User: The target is a DUF6869 domain-containing protein from Xanthomonadales: MPLEPELIAAWADAYIRESAKDRDRTKTSDDWWAVADLMLPKTLDNAENAWQVIHAVLARKPSDRVISVLAAGPLEDLIAAFGPEFIDRIEQAAKQDPAFRHLLGGVWKRSTDAVWARIERARGAVW

The starting nanobody, numbered sequentially like the target, is: QVQLQESGGGLVQPGGSLRLSCAASGTFSLIYSLGWYRQAPGKERELVASIASNGITKYAESVEGRFTISRDNVKNTLYLQMNSLKPEDTAMYYCRDLRRGSWGQGTQVTVSS

Expert: All structures and outcomes here are computational predictions about the interface, not measurements.

User: The first design puts aspartate in place of both Asn54 and Lys58 in the nanobody's CDR2. Asn54 grazes the target; Lys58 hydrogen-bonds to the target's Arg25 backbone and rests against Thr28 and Trp32. Is it a stronger binder?

Expert: No, it is predicted to be far weaker, with no reliable pose. Added negative charge may suit this acidic target poorly. The starting design remains the reference.

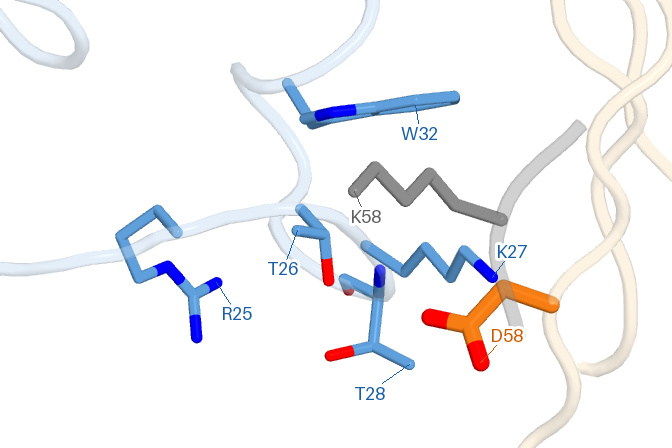
Aspartate in place of Lys58 near target Arg25 and Trp32 (old side chain gray, new orange, target blue). Throughout, dashed lines are the polar contacts of just the one model drawn; the text counts only contacts that most of the models share.

User: Next come asparagine in place of Tyr32 and arginine in place of both Ser33 (CDR1) and Leu98 (CDR3). Tyr32 grazes target Leu3; the others touch target Trp33, with Ser33 also hydrogen-bonding to Asp37. Is binding lower or higher?

Expert: Far lower, as predicted without a dependable pose. The arginines may crowd target Trp33.

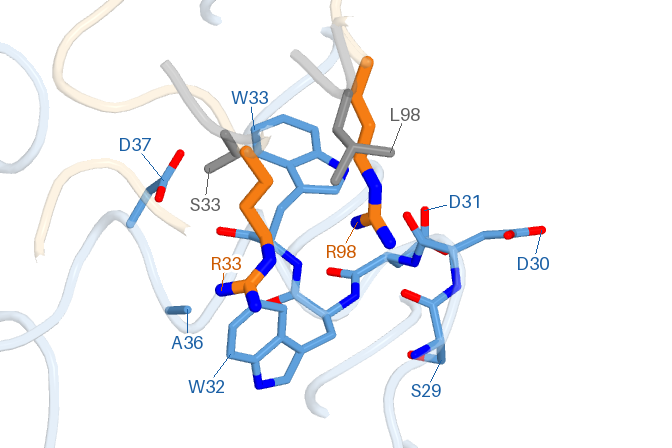
Both arginines, overlaid on the earlier pose, near target Trp33 and Asp37.

User: Take tyrosine in place of Ser33, alanine in place of Ile56, which touches target Trp32, and phenylalanine in place of Leu98. Does this outperform the reference?

Expert: No, it is predicted to underperform badly, and its placement is uncertain. Crowding by the rings or lost isoleucine packing could contribute.

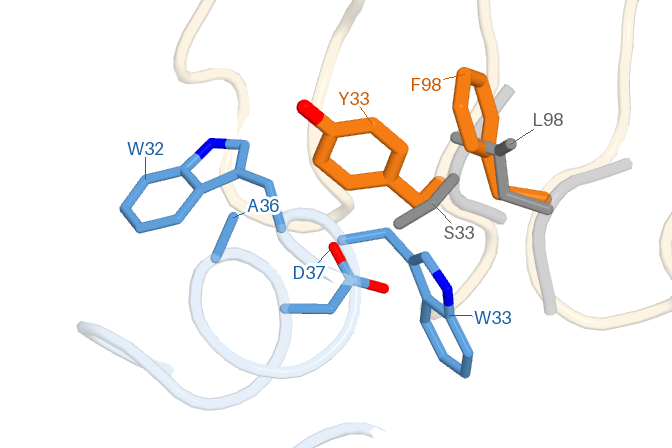
Tyr33 and Phe98 substitutions near target Trp33 and Asp37.

User: How does tryptophan in place of Lys58 stack up, with serine in place of Tyr59, which skims target Lys27 and Thr28?

Expert: Far behind in the predictions. Without a trustworthy pose, the cause is unclear.

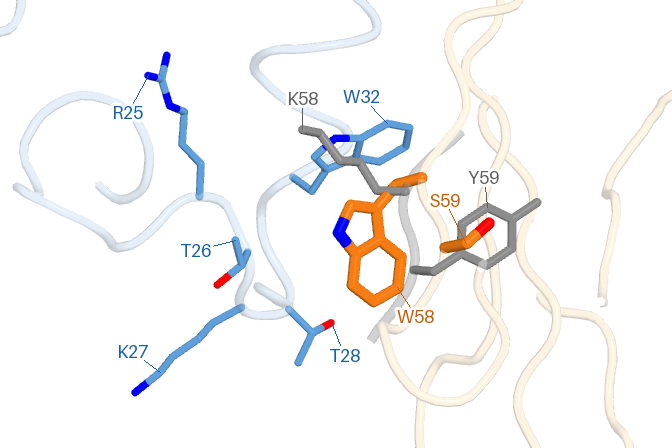
Trp58 and Ser59 substitutions near target Arg25 and Thr28.

User: Ser50 hydrogen-bonds to target Thr28 and touches Trp32, which binder Ile51 grazes. Is binding worse with arginine in place of Ser50, tyrosine in place of Ile51 and tryptophan in place of Tyr59?

Expert: Yes, predicted binding is far worse, with no settled pose. Arginine may not fit the serine's space.

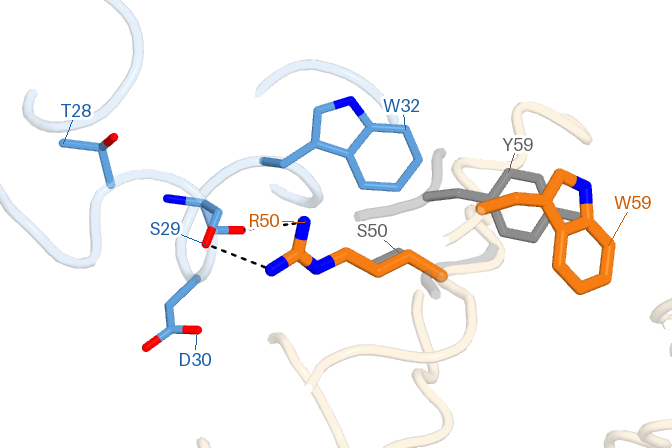
Arg50 and Trp59 substitutions near target Thr28 and Trp32.

User: Ser53 hydrogen-bonds to target Asp37. Is histidine in place of Ser53, with valine in place of Leu98, worth keeping?

Expert: Not especially; predicted binding barely changes, so the reference stays. Histidine bonds to target Asp37, Met39 and Asn46, and valine still touches Trp33. Losses elsewhere, including binder Tyr37's bond to target Asp30, may offset the gains.

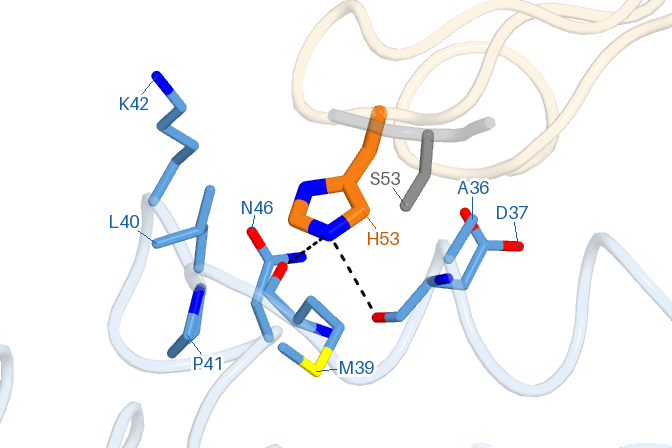
Histidine in place of Ser53 near target Asp37, Met39 and Asn46.

User: Arg100 touches target Leu7. Does asparagine in place of Arg100, with tryptophan in place of Tyr59, make a stronger binder?

Expert: No, a weaker one is predicted. Neither new residue holds a steady contact, and binder Ser50 loses its bond to target Thr28, suggesting a looser interface.

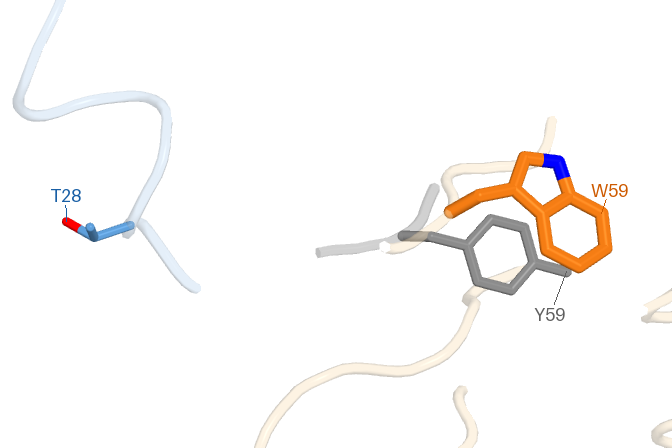
Tryptophan in place of Tyr59 near target Thr28.

User: Ile56 and Lys58 touch target Trp32, and Leu98 target Trp33. Is binding lower or higher with leucine, asparagine and glycine in their respective places?

Expert: Predicted binding is lower. Leu56 and Asn58 still meet target Trp32, but Gly98 hardly reaches Trp33. That lost packing, alongside lost hydrogen bonds to target Thr28 and Asp30, may explain it.

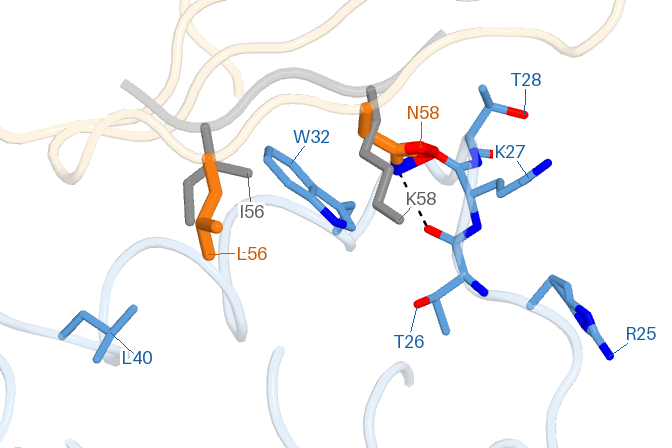
Asn58 and Leu56 substitutions near target Lys27 and Trp32.

User: Consider alanine in place of Tyr32, leucine in place of Ser50 and arginine in place of Ser53. Those serines bond to target Thr28 and Asp37. Does this outperform the reference?

Expert: No, it is predicted to fall far short, with no convincing pose. Trading small hydrogen-bonding side chains for bulk may be costly.

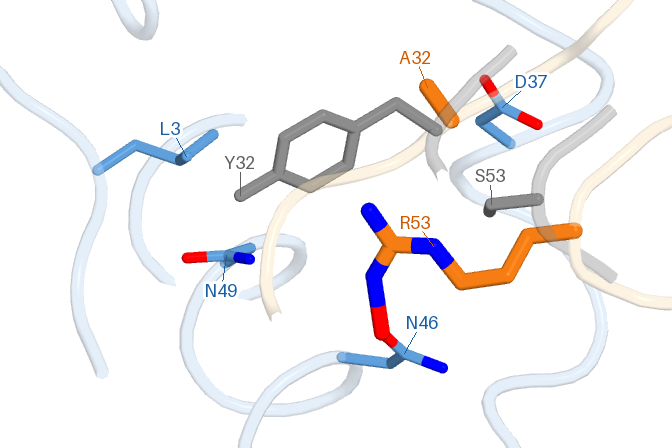
Arg53 and Ala32 substitutions near target Leu3 and Asp37.

User: Ala52 and Ile56 touch target Trp32, and Arg100 target Leu7. How do arginine, valine and tryptophan in their respective places compare?

Expert: Far behind on predicted binding, with the pose unresolved. Arginine may overfill the alanine's space, though nothing isolates it.

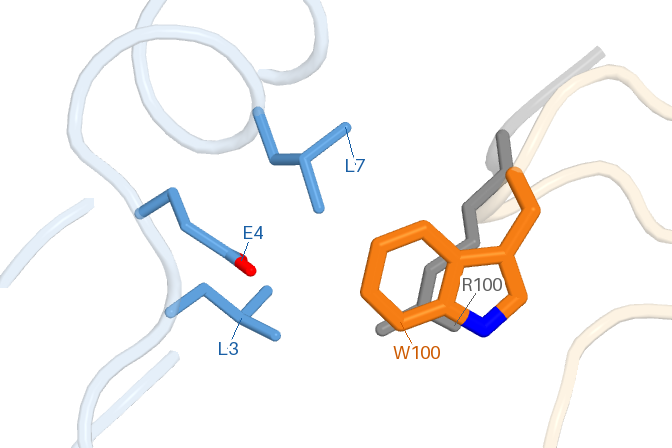
Tryptophan in place of Arg100, overlaid on the earlier pose, near target Leu3 and Leu7.

User: Is binding worse with proline in place of Ser33 and glycine in place of Lys58, residues that bond to target Asp37 and Arg25?

Expert: No, it is predicted to be far better, and this becomes the reference. Pro33 lies against target Trp33, while Gly58 makes little contact. Binder Tyr59 gains a backbone-to-backbone hydrogen bond with target Thr28, and framework Glu64 a salt bridge with target Lys27. Glycine may let that target loop approach, and proline may stiffen CDR1, but their contributions are not separated.

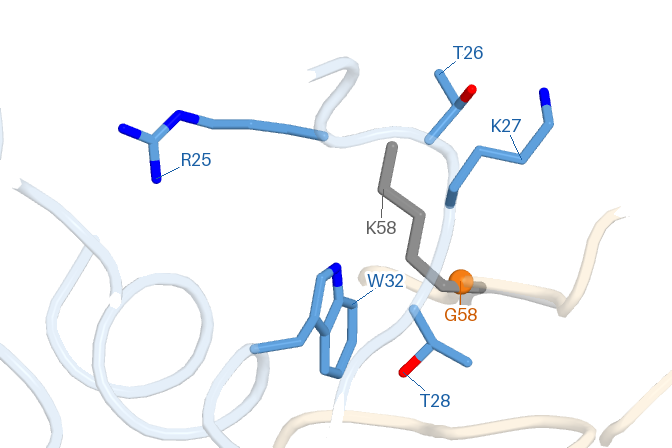
Glycine in place of Lys58 near target Lys27, Thr28 and Trp32.

User: Tyr32 now grazes target Asp37, and Ile51 target Trp32. Is phenylalanine in place of both worth keeping?

Expert: No, predicted binding declines sharply. Phe32 meets target Leu3, Phe51 has no stable contact, and binder Ala52 leaves target Asp37. These small shifts hardly explain the drop.

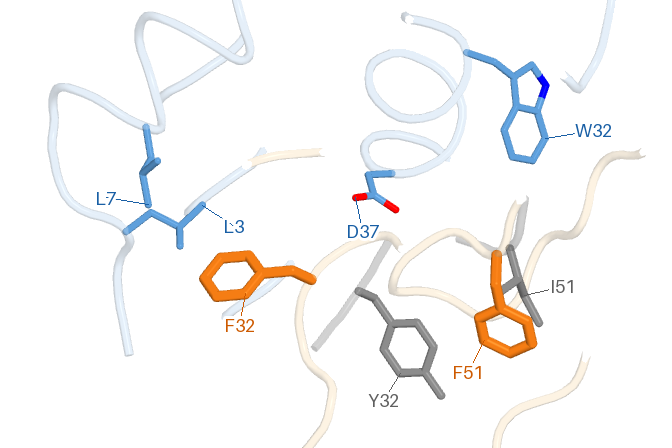
Phe32 and Phe51 substitutions with target Leu3, Trp32 and Asp37.

User: Ser53 bonds to target Asp37; Ile56 and, faintly, Gly58 touch target Trp32. Do lysine, tyrosine and lysine in their respective places strengthen binding?

Expert: No, predicted binding is far weaker, without a credible pose. Restoring Lys58 might undo the closer loop fit, though the other substitutions could matter too.

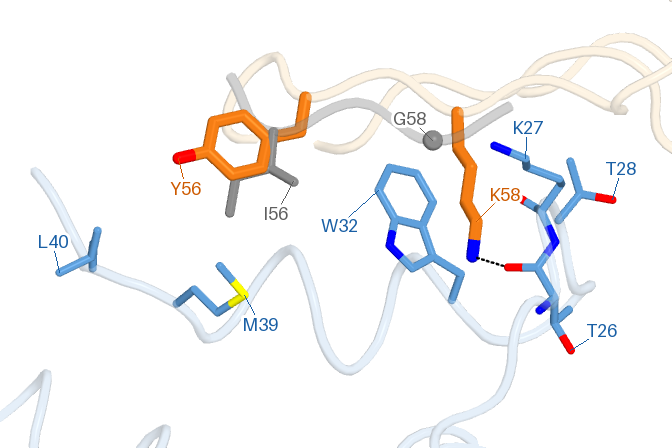
Lys58 and Tyr56 substitutions near target Thr28 and Trp32.

User: Is binding lower or higher with serine in place of Tyr32, threonine in place of Ile56 and phenylalanine in place of Leu98? They border target Asp37, Trp32 and Trp33, respectively.

Expert: Much lower, by prediction. Phe98 touches both target tryptophans, but Ser32 and Thr56 disengage, and binder Asn54 loses its bond to target Ala36. Lost hydrophobic packing at position 56 plausibly contributes.

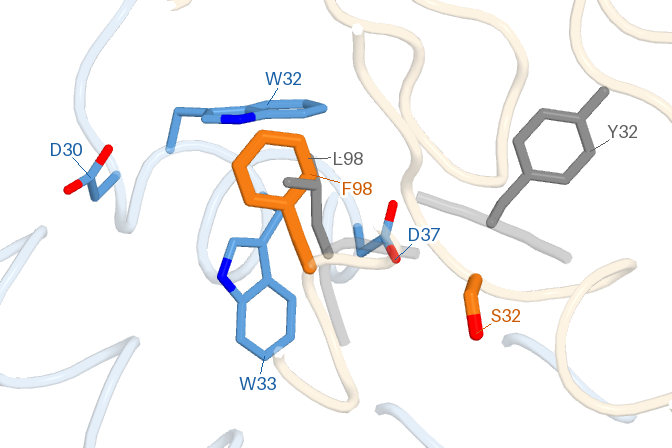
Phe98 and Ser32 substitutions with target Trp32, Trp33 and Asp37.

User: Take methionine in place of Leu34, leucine in place of Ile56 and isoleucine in place of Arg99. Leu34 lacks steady target contact; Arg99 touches target Leu3, Trp11 and Trp33 and forms a salt bridge with Asp37. Does this outperform the reference?

Expert: Yes, it is predicted to, and it becomes the reference. Ile99 sits against target Leu7 and Trp33, Leu56 reaches target Ala36 as well as Trp32, and Met34 stays off the interface. Hydrophobic packing may compensate for the lost salt bridge.

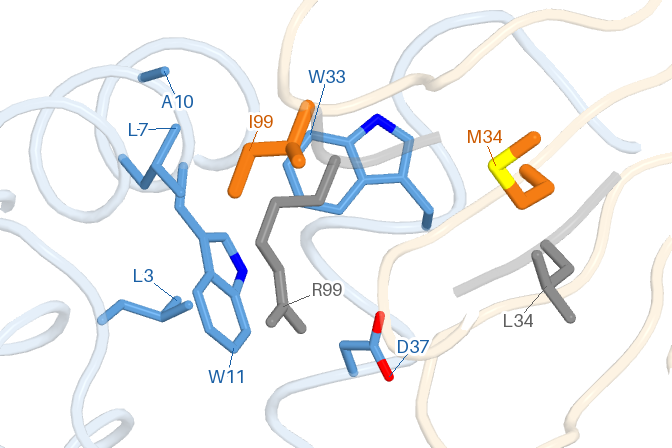
Ile99 and Met34 substitutions with target Leu7, Trp11 and Trp33.

User: Thr57 skims target Trp32, and Tyr59 target Lys27 and Thr28. How do phenylalanine in place of Thr57, histidine in place of Tyr59 and aspartate in place of Ile99 stack up?

Expert: Behind the reference in the predictions. Phe57 and His59 make only glancing contact. Asp99 keeps isoleucine's partners, but a charge among these hydrophobic residues is probably unfavorable.

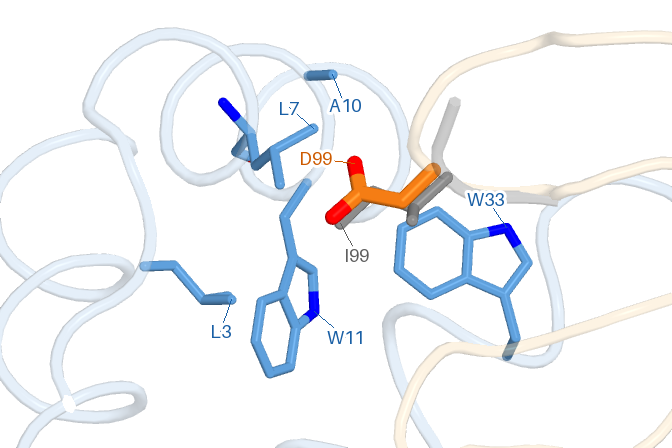
Aspartate in place of Ile99 near target Leu7 and Trp33.

User: Tyr32 now touches target Leu7, Leu56 target Trp32 and Ala36, and Leu98 target Trp33. Is binding worse with phenylalanine, tryptophan and asparagine in their respective places?

Expert: No, it is predicted to be better, making this the reference. Trp56 spreads across target Arg25, Trp32, Ala36, Met39 and Leu40. Asn98 retains target Trp33, and Phe32 grazes target Asp37. The broad indole ring is a likely contributor, though not tested alone.

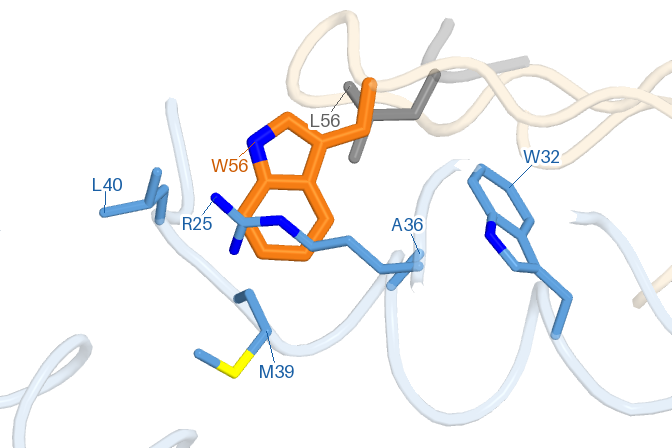
Tryptophan in place of Leu56 near target Trp32, Met39 and Leu40.

User: Asn54 hydrogen-bonds to the target's Ala36 and Met39 backbones and touches Leu40 and Lys42. Is leucine in place of Asn54, with arginine in place of Phe32, worth keeping?

Expert: No, predicted binding falls steeply. Arg32 finds no steady partner, and Leu54 shifts to target Asp37. Leucine's side chain cannot hydrogen-bond as asparagine's does, which probably contributes.

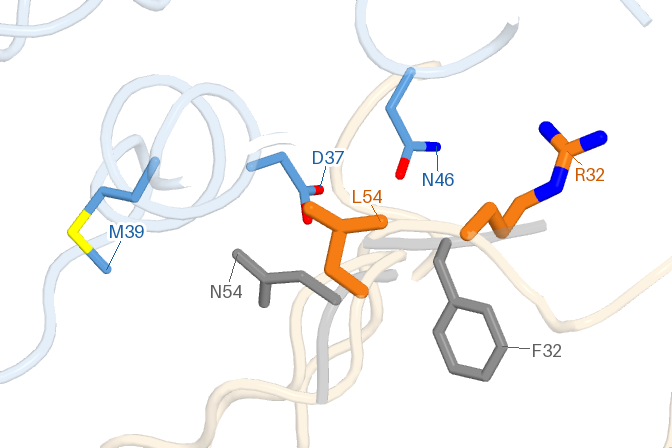
Leu54 and Arg32 substitutions with target Asp37 and Met39, the old binder overlaid on the new pose.

User: Which design is best overall?

Expert: The current reference, carrying Phe32, Pro33, Met34, Trp56, Gly58, Asn98 and Ile99, has a confidently modelled interface and is predicted to bind far better than the start: QVQLQESGGGLVQPGGSLRLSCAASGTFSLIFPMGWYRQAPGKERELVASIASNGWTGYAESVEGRFTISRDNVKNTLYLQMNSLKPEDTAMYYCRDNIRGSWGQGTQVTVSS

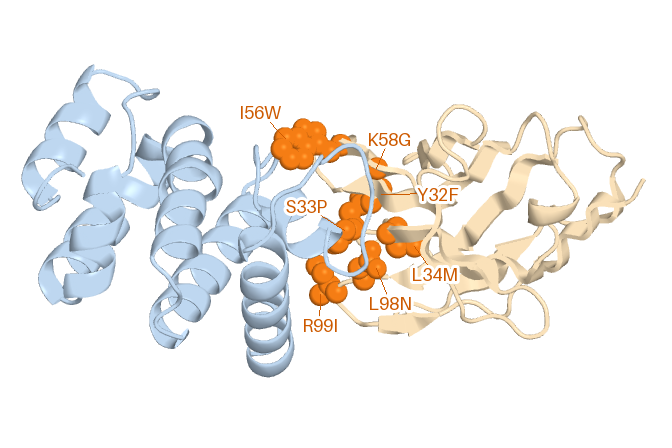
The final complex, target pale blue and binder pale orange, with substituted side chains as orange spheres.

User: What does this target want from a binder?

Expert: The predictions favor hydrophobic cover for its tryptophans: binder Trp56 and small Ala52 against target Trp32, Pro33 against target Trp33, and Ile99 among target Leu3, Leu7, Trp11 and Trp33.

They also favor compact hydrogen-bonding residues in CDR2: Ser50 for target Thr28, Ser53 for target Asp37 (histidine appears tolerated), and Asn54 for the target backbone. Gly58 accompanies backbone pairing by binder Tyr59 and Glu64's salt bridge to target Lys27.

Because the substitutions come in groups, individual effects remain inferences, but the predictions disfavor bulky residues at binder positions 33, 50 and 52, small ones at 56, leucine or aspartate at 54, and negative charge at 99.